Mutating a minibinder against the sensor protein KdpD

A phenylalanine on one of the target's helices was the landmark of this site, its ring lying near a β-strand that offered backbone hydrogen bonds to a partner. The target was the sensor protein KdpD from an unclassified Bacillota bacterium, possibly just one domain of it, and the binder was a miniprotein of 66 residues. Every structure and binding change described here came from computation, and none was measured at the bench.

Target sequence: MKNNISPASMQNHAHAQHIVMVCVTRQRTCARLIEAGEKTAAERGLPLHVVHAVKTGENFLGNELDGEALEYLFTAAQLVGGDLAVLRADDVEAALVDYAHAHDASVIVLGASPTGEGESFVMRMQRRLPHVKLEII

Starting binder sequence: QNELHIYFPPNEDEEVIELQVKILKKFGFEVISIEPKKLLNSEVVVIKAKNSRFYFRYLLLEEELQ

Modelled complex:
Amino acid sequence: MKNNISPASMQNHAHAQHIVMVCVTRQRTCARLIEAGEKTAAERGLPLHVVHAVKTGENFLGNELDGEALEYLFTAAQLVGGDLAVLRADDVEAALVDYAHAHDASVIVLGASPTGEGESFVMRMQRRLPHVKLEII
Amino acid sequence: QNELHIYFPPNEDEEVIELQVKILKKFGFEVISIEPKKLLNSEVVVIKAKNSRFYFRYLLLEEELQ
């Protein structure tokens, strides 16, 4: 069977396709994570989604500074050829899990947290997404 | 590509969504759609927007991030 394109490449055209998802938790330190996500997405031949989740009641959207932060994230994602998704939710972790399912994420790139919150968070995410590879940067 | 998607809870106040649209337009985004979407364990409202503008400052962003 001759096939000049892979099944994954054919899936990239229109519909639910596997993605690499990079979760950015702080706008100012997101570049290292986005760069790691770009590398992983390229290695796997998958689209990159830059995802920023904000808890409802935390005002990401209410002023010009939020617009500048949004524009910053959008441009950073655009520079690596990725799309930006912002998730506003009461339960940020559930929203990330639902997003990963909706887009068939193969890999989620997360930052390591020196405060220790990342370990508990990573364990909860892995439990909820047992078939997704978590890459900690 | 060139798209921004913003997900809101289904019961988000319309005033919050309208404010988001106002901010997006101020920063040069064009709103494509605002539609409900069903996810595995939730329902959401999704704003889809696009912006093909490119800021010179974001070339300097790459230097800052390294």

In the starting model, the binder's first strand paired with the target's strand through backbone hydrogen bonds from His5 and Tyr7 to target Leu84, Val86 and Arg88. The landmark ring, target Phe74, was met by binder Leu4, Phe29 and Asn51. The binder's first helix ran past target Leu61 to Glu71, and a binder loop reached target Asp98 and His101. Each trial was made on, and compared with, the best design so far, called the reference.

Trial 1. For binding to the target, Lys26Arg + Leu65Phe was predicted to be inconsequential. Binder Lys26, on the first helix, had formed a salt bridge with target Glu64, whereas arginine kept the charge but found no steady partner. Binder Leu65, on the second helix, had only grazed target Arg28, and phenylalanine made no lasting contact. The first helix also lost contacts with target Leu61 and Gly62. The salt bridge therefore looked dispensable, as exposed ion pairs often are. The starting design remained the reference.

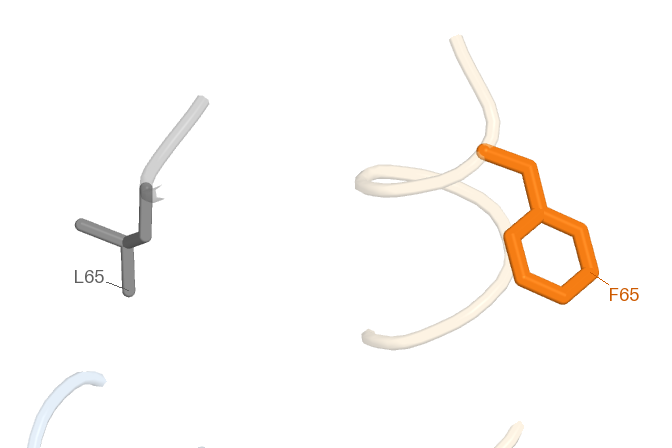
Leu65Phe, with the old binder laid onto the new pose, the old side chain gray and the new one orange; target residues, blue in these close-ups, were too distant to be drawn here. Each close-up shows one of several predicted models, with close polar atoms joined by dashes; some don't hold up in repeat predictions, and the text doesn't count them.

Trial 2. Leu4Gln + Ile23Val left predicted affinity greatly diminished versus the reference, and the pair was dropped. Binder Leu4, on the first strand, had nestled against target Leu70, Phe74 and Leu84, while Ile23 on the first helix had covered target Leu61 and Gly62. The variant could not be placed on the target with confidence, so its contacts were unknown. A polar amide in a hydrophobic patch was a plausible cause, but the shorter valine could also have contributed.

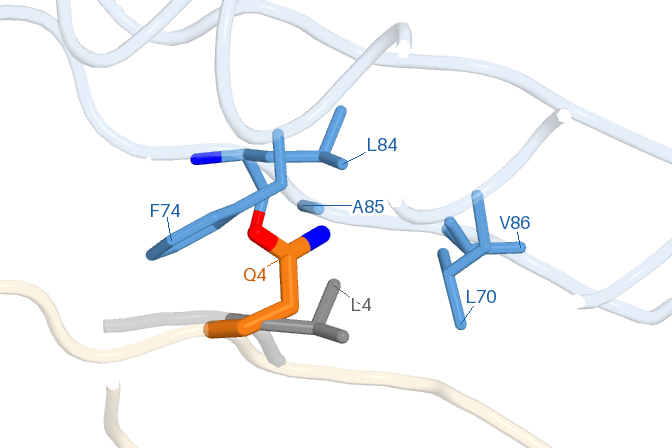
Leu4Gln, with the variant laid onto the earlier design's pose, beside target Leu70, Phe74, Leu84, Ala85 and Val86.

Trial 3. The Phe29Met + Tyr55Ile variant's modelled affinity was far lower than that of the reference. Both mutations removed aromatic rings from binder loops: Phe29 had rested against target Phe74, and Tyr55 against target Glu71. Again no trustworthy pose emerged. Flexible methionine and branched isoleucine may have been poor substitutes for flat rings along this target helix, though their effects could not be separated. Neither was kept.

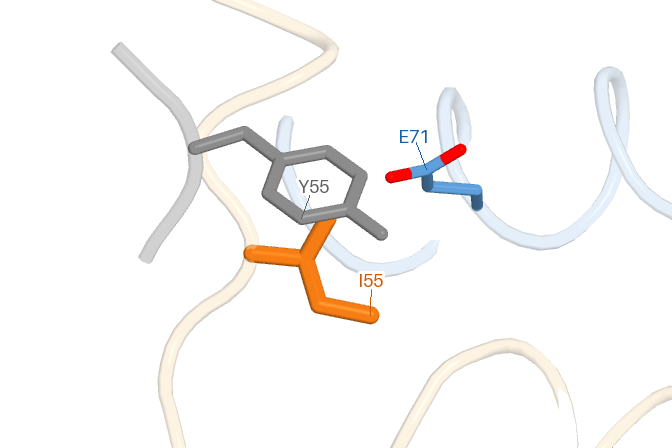
Tyr55Ile, shown with target Glu71.

Trial 4. Weaker binding was computed for Ile6Leu + Phe27Lys. On the binder's first strand, leucine touched target Val86 just as Ile6 had. On the first helix, Phe27 had spread across target Gly67, Glu68 and Glu71, where the glycine left room for a ring, but lysine reached only Glu71, forming a salt bridge. Binder Leu19 and Ile23 also lost their contacts with the nearby target loop. The ion pair and some new backbone bonds to target Asp83 apparently did not repay the lost packing, although Ile6Leu may have shared the cost. The reference stood.

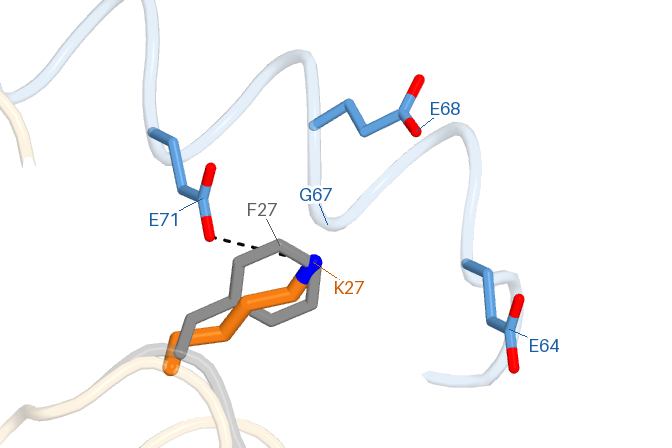
Phe27Lys, shown with target Glu64, Gly67, Glu68 and Glu71.

Trial 5. Under Lys37Asp, predicted binding to the target was better. Binder Lys37, on the second strand, had merely brushed target His103, and aspartate made no steady contact, so the effect seemed indirect. Binder Gln20 gained a hydrogen bond to target Arg88, Leu39 met target His103, and Leu40 met target Asp98. Contacts with target Leu61 disappeared, as did the bond from binder Ser42 to Asp98. The charge reversal may have helped the binder settle differently, but the contacts did not show how. This variant became the reference.

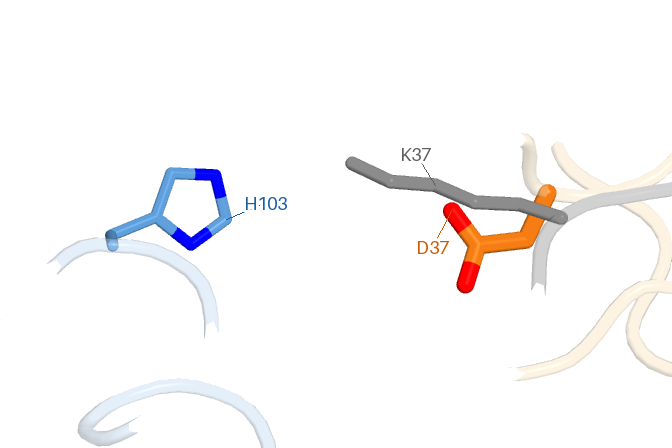
Lys37Asp, shown with target His103.

Trial 6. Gln1Glu + Tyr58Arg was predicted to be harmful to binding and was set aside. At the binder's tip, Gln1 had made slight contact with target Gln78, and glutamate made none that lasted. On the second helix, Tyr58 had lain against target Thr75 and Leu79, whereas arginine only skimmed Leu79. Losing the ring's cover in this pose might have mattered, but so might the added negative charge at the tip.

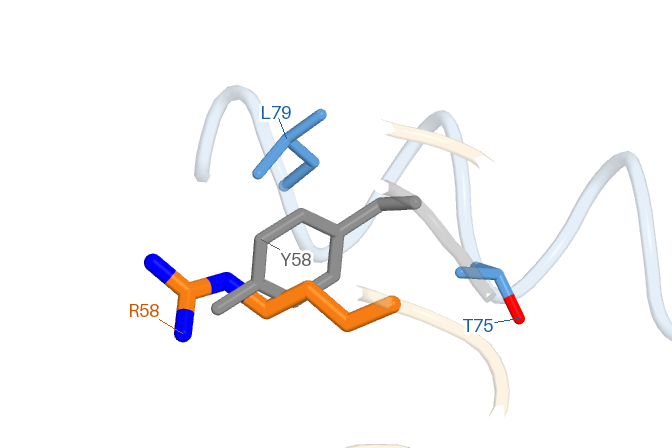
Tyr58Arg, shown with target Thr75 and Leu79.

Trial 7. With Gln20Leu, predicted affinity diminished versus the reference. Binder Gln20, on the first helix, had hydrogen-bonded to target Arg88. Leucine could not do so and leaned against target Phe60 instead, while binder Pro9 also lost touch with Arg88. A polar side chain thus seemed better suited to this spot beside the arginine, even with a new hydrophobic contact on offer. Glutamine stayed.

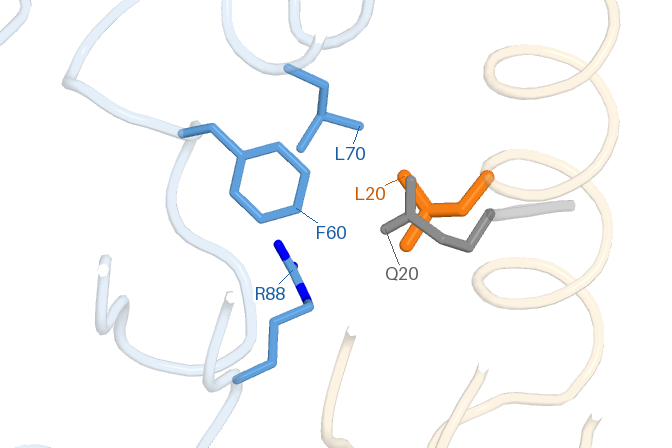
Gln20Leu, shown with target Phe60, Leu70 and Arg88.

Trial 8. The Leu4Ile variant's computed affinity was far lower than that of the reference. Binder Leu4 had touched target Phe74 and Leu84, whereas isoleucine kept Leu84 and exchanged Phe74 for Val86. The two side chains are equal in size and similarly hydrophobic, but isoleucine branches nearer the backbone. This single mutation suggested that the patch required leucine's shape to reach the ring, and it fitted the suspicion about Leu4Gln in trial 2. Leucine was retained.

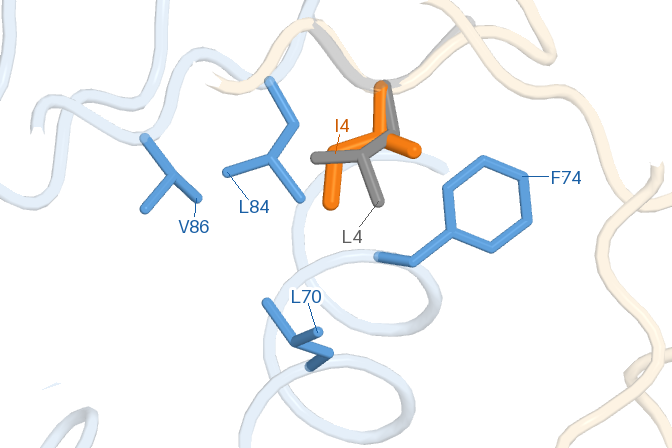
Leu4Ile, shown with target Leu70, Phe74, Leu84 and Val86.

Trial 9. Much weaker binding was computed for Phe8Tyr + Glu62Met, and the reference was unchanged. On the binder's first strand, tyrosine lay against target Arg88 as Phe8 had, but binder Pro9 and Gln20 both lost their contacts with that arginine. Binder position 62, on the second helix, had no steady target contact before or after. The added hydroxyl may have disturbed the arrangement around Arg88, although an indirect effect of the methionine could not be excluded.

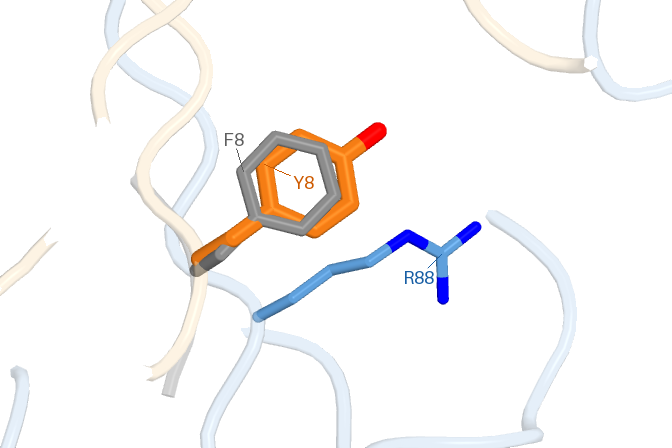
Phe8Tyr, shown with target Arg88.

Trial 10. Under Leu24Val + Glu62Met, modelled binding was worse, and neither mutation went forward. Valine on the binder's first helix only grazed target Leu70, like Leu24 before it, and Met62 again made no steady contact. Elsewhere, binder Leu39 left target His103 and binder Leu61 left target Tyr72. The contacts explained little. Valine is less comfortable in helices than leucine, but Glu62Met, shared with trial 9 and never tested alone, was also a suspect.

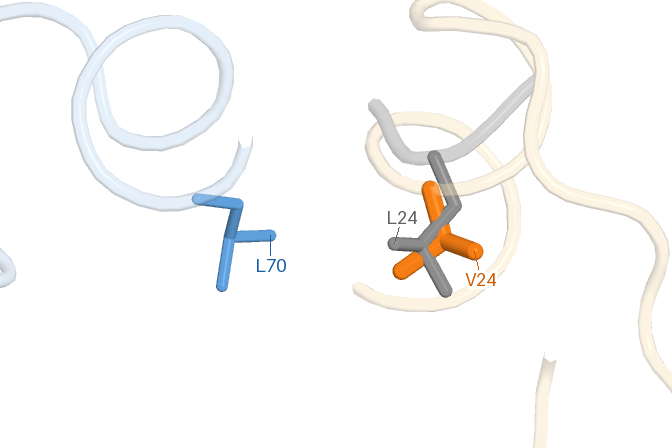
Leu24Val, shown with target Leu70.

Trial 11. For binding to the target, Asn2Ser + Leu40Asp was predicted to be beneficial. Binder Asn2, just before the first strand, had been in faint contact with target Phe74 and Gln78. The smaller serine fitted against both and hydrogen-bonded to the backbone of target Gly82. In a binder loop, Leu40 had touched target Asp98 and Ala102; aspartate kept these contacts and added a hydrogen bond to target His101, despite sitting near the like charge of Asp98. Binder Ser42 also regained its bond to Asp98. Either mutation could have supplied the gain, and both entered the new reference.

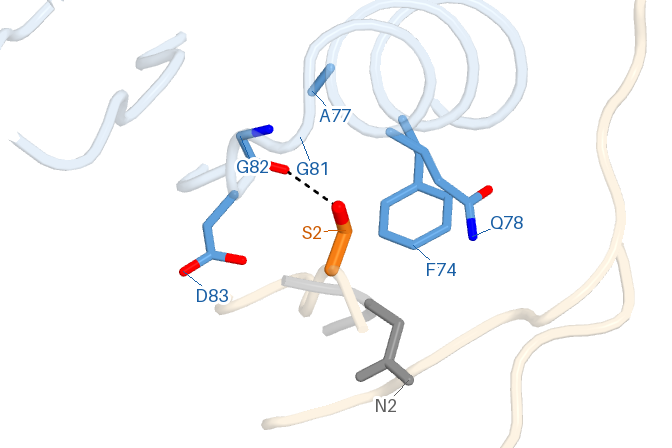
Asn2Ser, shown with target Phe74, Ala77, Gln78, Gly81, Gly82 and Asp83.

Trial 12. Glu3Met retained about the predicted affinity of the reference and was not adopted. Binder Glu3, on the first strand, had bonded through its backbone to target Asp83 and Leu84, and methionine did the same. Since the main chain did the work, the side chain probably mattered little. A new salt bridge from binder Arg57 to target Glu71 brought no evident advantage.

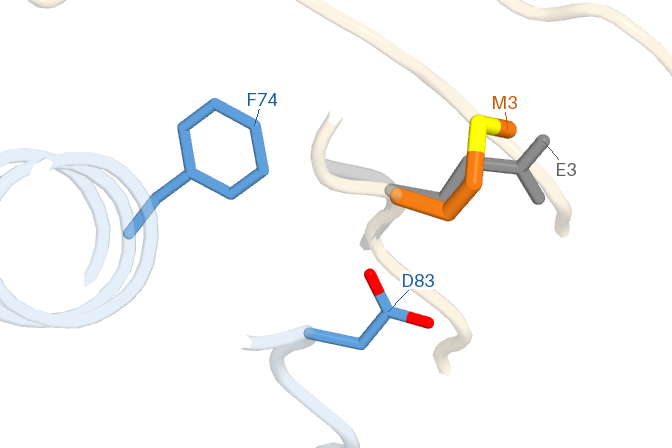
Glu3Met, shown with target Phe74 and Asp83.

Trial 13. The Leu19Met variant's modelled affinity was about the same as that of the reference, which stayed in place. On the binder's first helix, leucine and methionine alike only skirted target Gly62. Exchanging one helix-friendly hydrophobic residue for another at the rim presumably changed little, even though the bridge from binder Arg57 to target Glu71 appeared again.

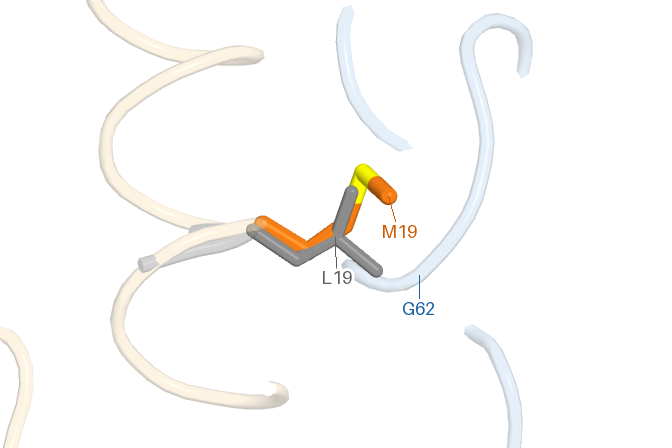
Leu19Met, shown with target Gly62.

Trial 14. Essentially unaltered binding was computed for Arg53Met. Binder Arg53, in a loop, had just reached target Gln78, and methionine made no steady contact. With no other contacts changing, neither the charge nor that glancing touch appeared important. The mutation was not carried forward.

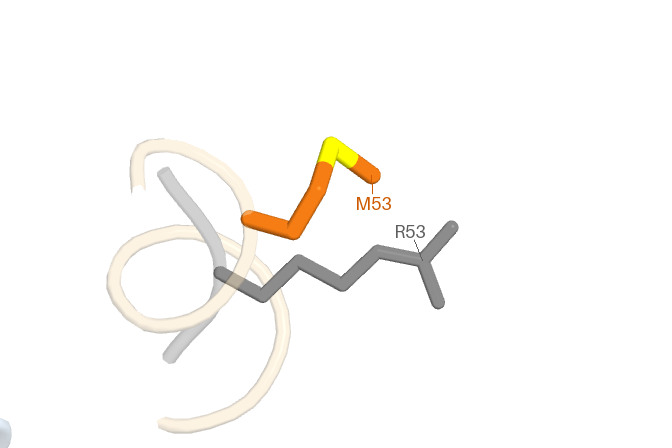
Arg53Met, with no target residue near enough to be drawn.

Trial 15. Under His5Tyr + Tyr58Arg, predicted binding was about unchanged, so the reference stood. Tyrosine preserved the backbone bonds from binder position 5 to target Leu84 and Val86, as expected of strand pairing. Binder Tyr58 had no steady target contact in this reference, and arginine only brushed target Thr75. Unlike in trial 6, the ring had little to lose, which could explain the different results, though the accompanying mutations also differed.

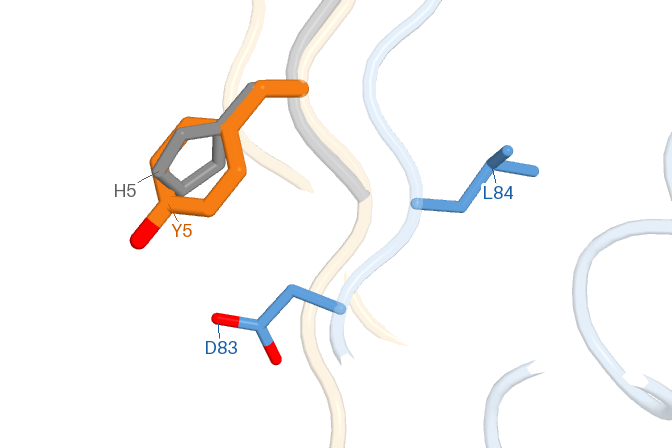
His5Tyr, shown with target Asp83 and Leu84.

Trial 16. For binding to the target, Asp40Pro was predicted to make little difference, and it was not kept. Proline in the binder loop still touched target His101 and Ala102, but lacked Asp40's hydrogen bond to His101 and its uneasy closeness to target Asp98. Binder Asn41 and Ser42 gained hydrogen bonds to Asp98, while Leu39 lost target Tyr99. Losses and gains may have cancelled, suggesting that aspartate was not essential here.

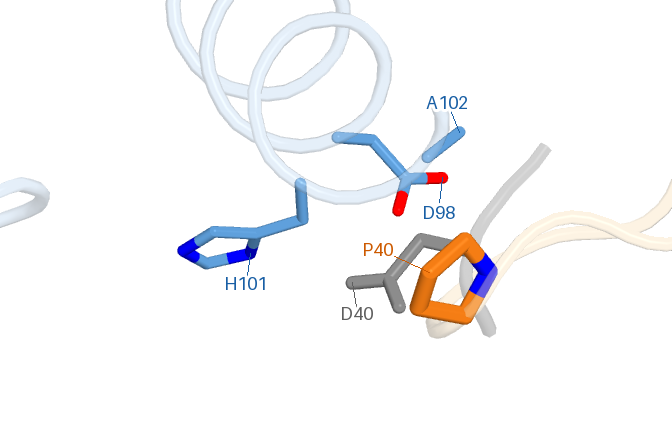
Asp40Pro, shown with target Asp98, His101 and Ala102.

The best design overall was the one from trial 11, carrying Asn2Ser + Lys37Asp + Leu40Asp. Its predicted binding was far better than that of the starting design, and its interface was modelled with confidence.

Final binder sequence: QSELHIYFPPNEDEEVIELQVKILKKFGFEVISIEPDKLDNSEVVVIKAKNSRFYFRYLLLEEELQ

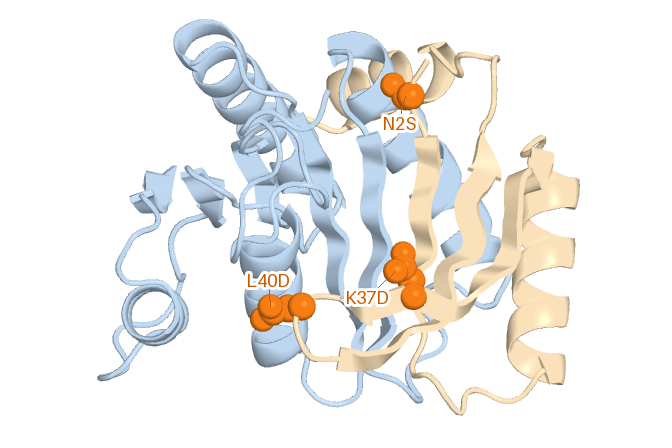
The whole final complex, with the target pale blue, the binder pale orange and the side chains that differ from the start as orange spheres.

The predictions favored a binder whose first strand paired with target Leu84 to Arg88 and placed leucine at position 4 against target Phe74. Even isoleucine was a poor substitute there, whereas binder positions 3 and 5, which bonded through the backbone, tolerated change. Paired mutations suggested, less firmly, keeping phenylalanine at binder position 8 beside target Arg88, at 27 over target Gly67 to Glu71, and at 29 against Phe74. Binder position 20 did better with glutamine than leucine, although its bond to Arg88 was not a steady feature of the final model.

At the edges, the predictions favored aspartate over lysine at binder position 37, and serine at 2 together with aspartate, or about equally proline, at 40 beside target His101 and Ala102. They argued against making binder position 4 polar or branching it near the backbone, trading ring packing for a surface salt bridge, or adding hydrophobic contact at the price of a hydrogen bond to target Arg88.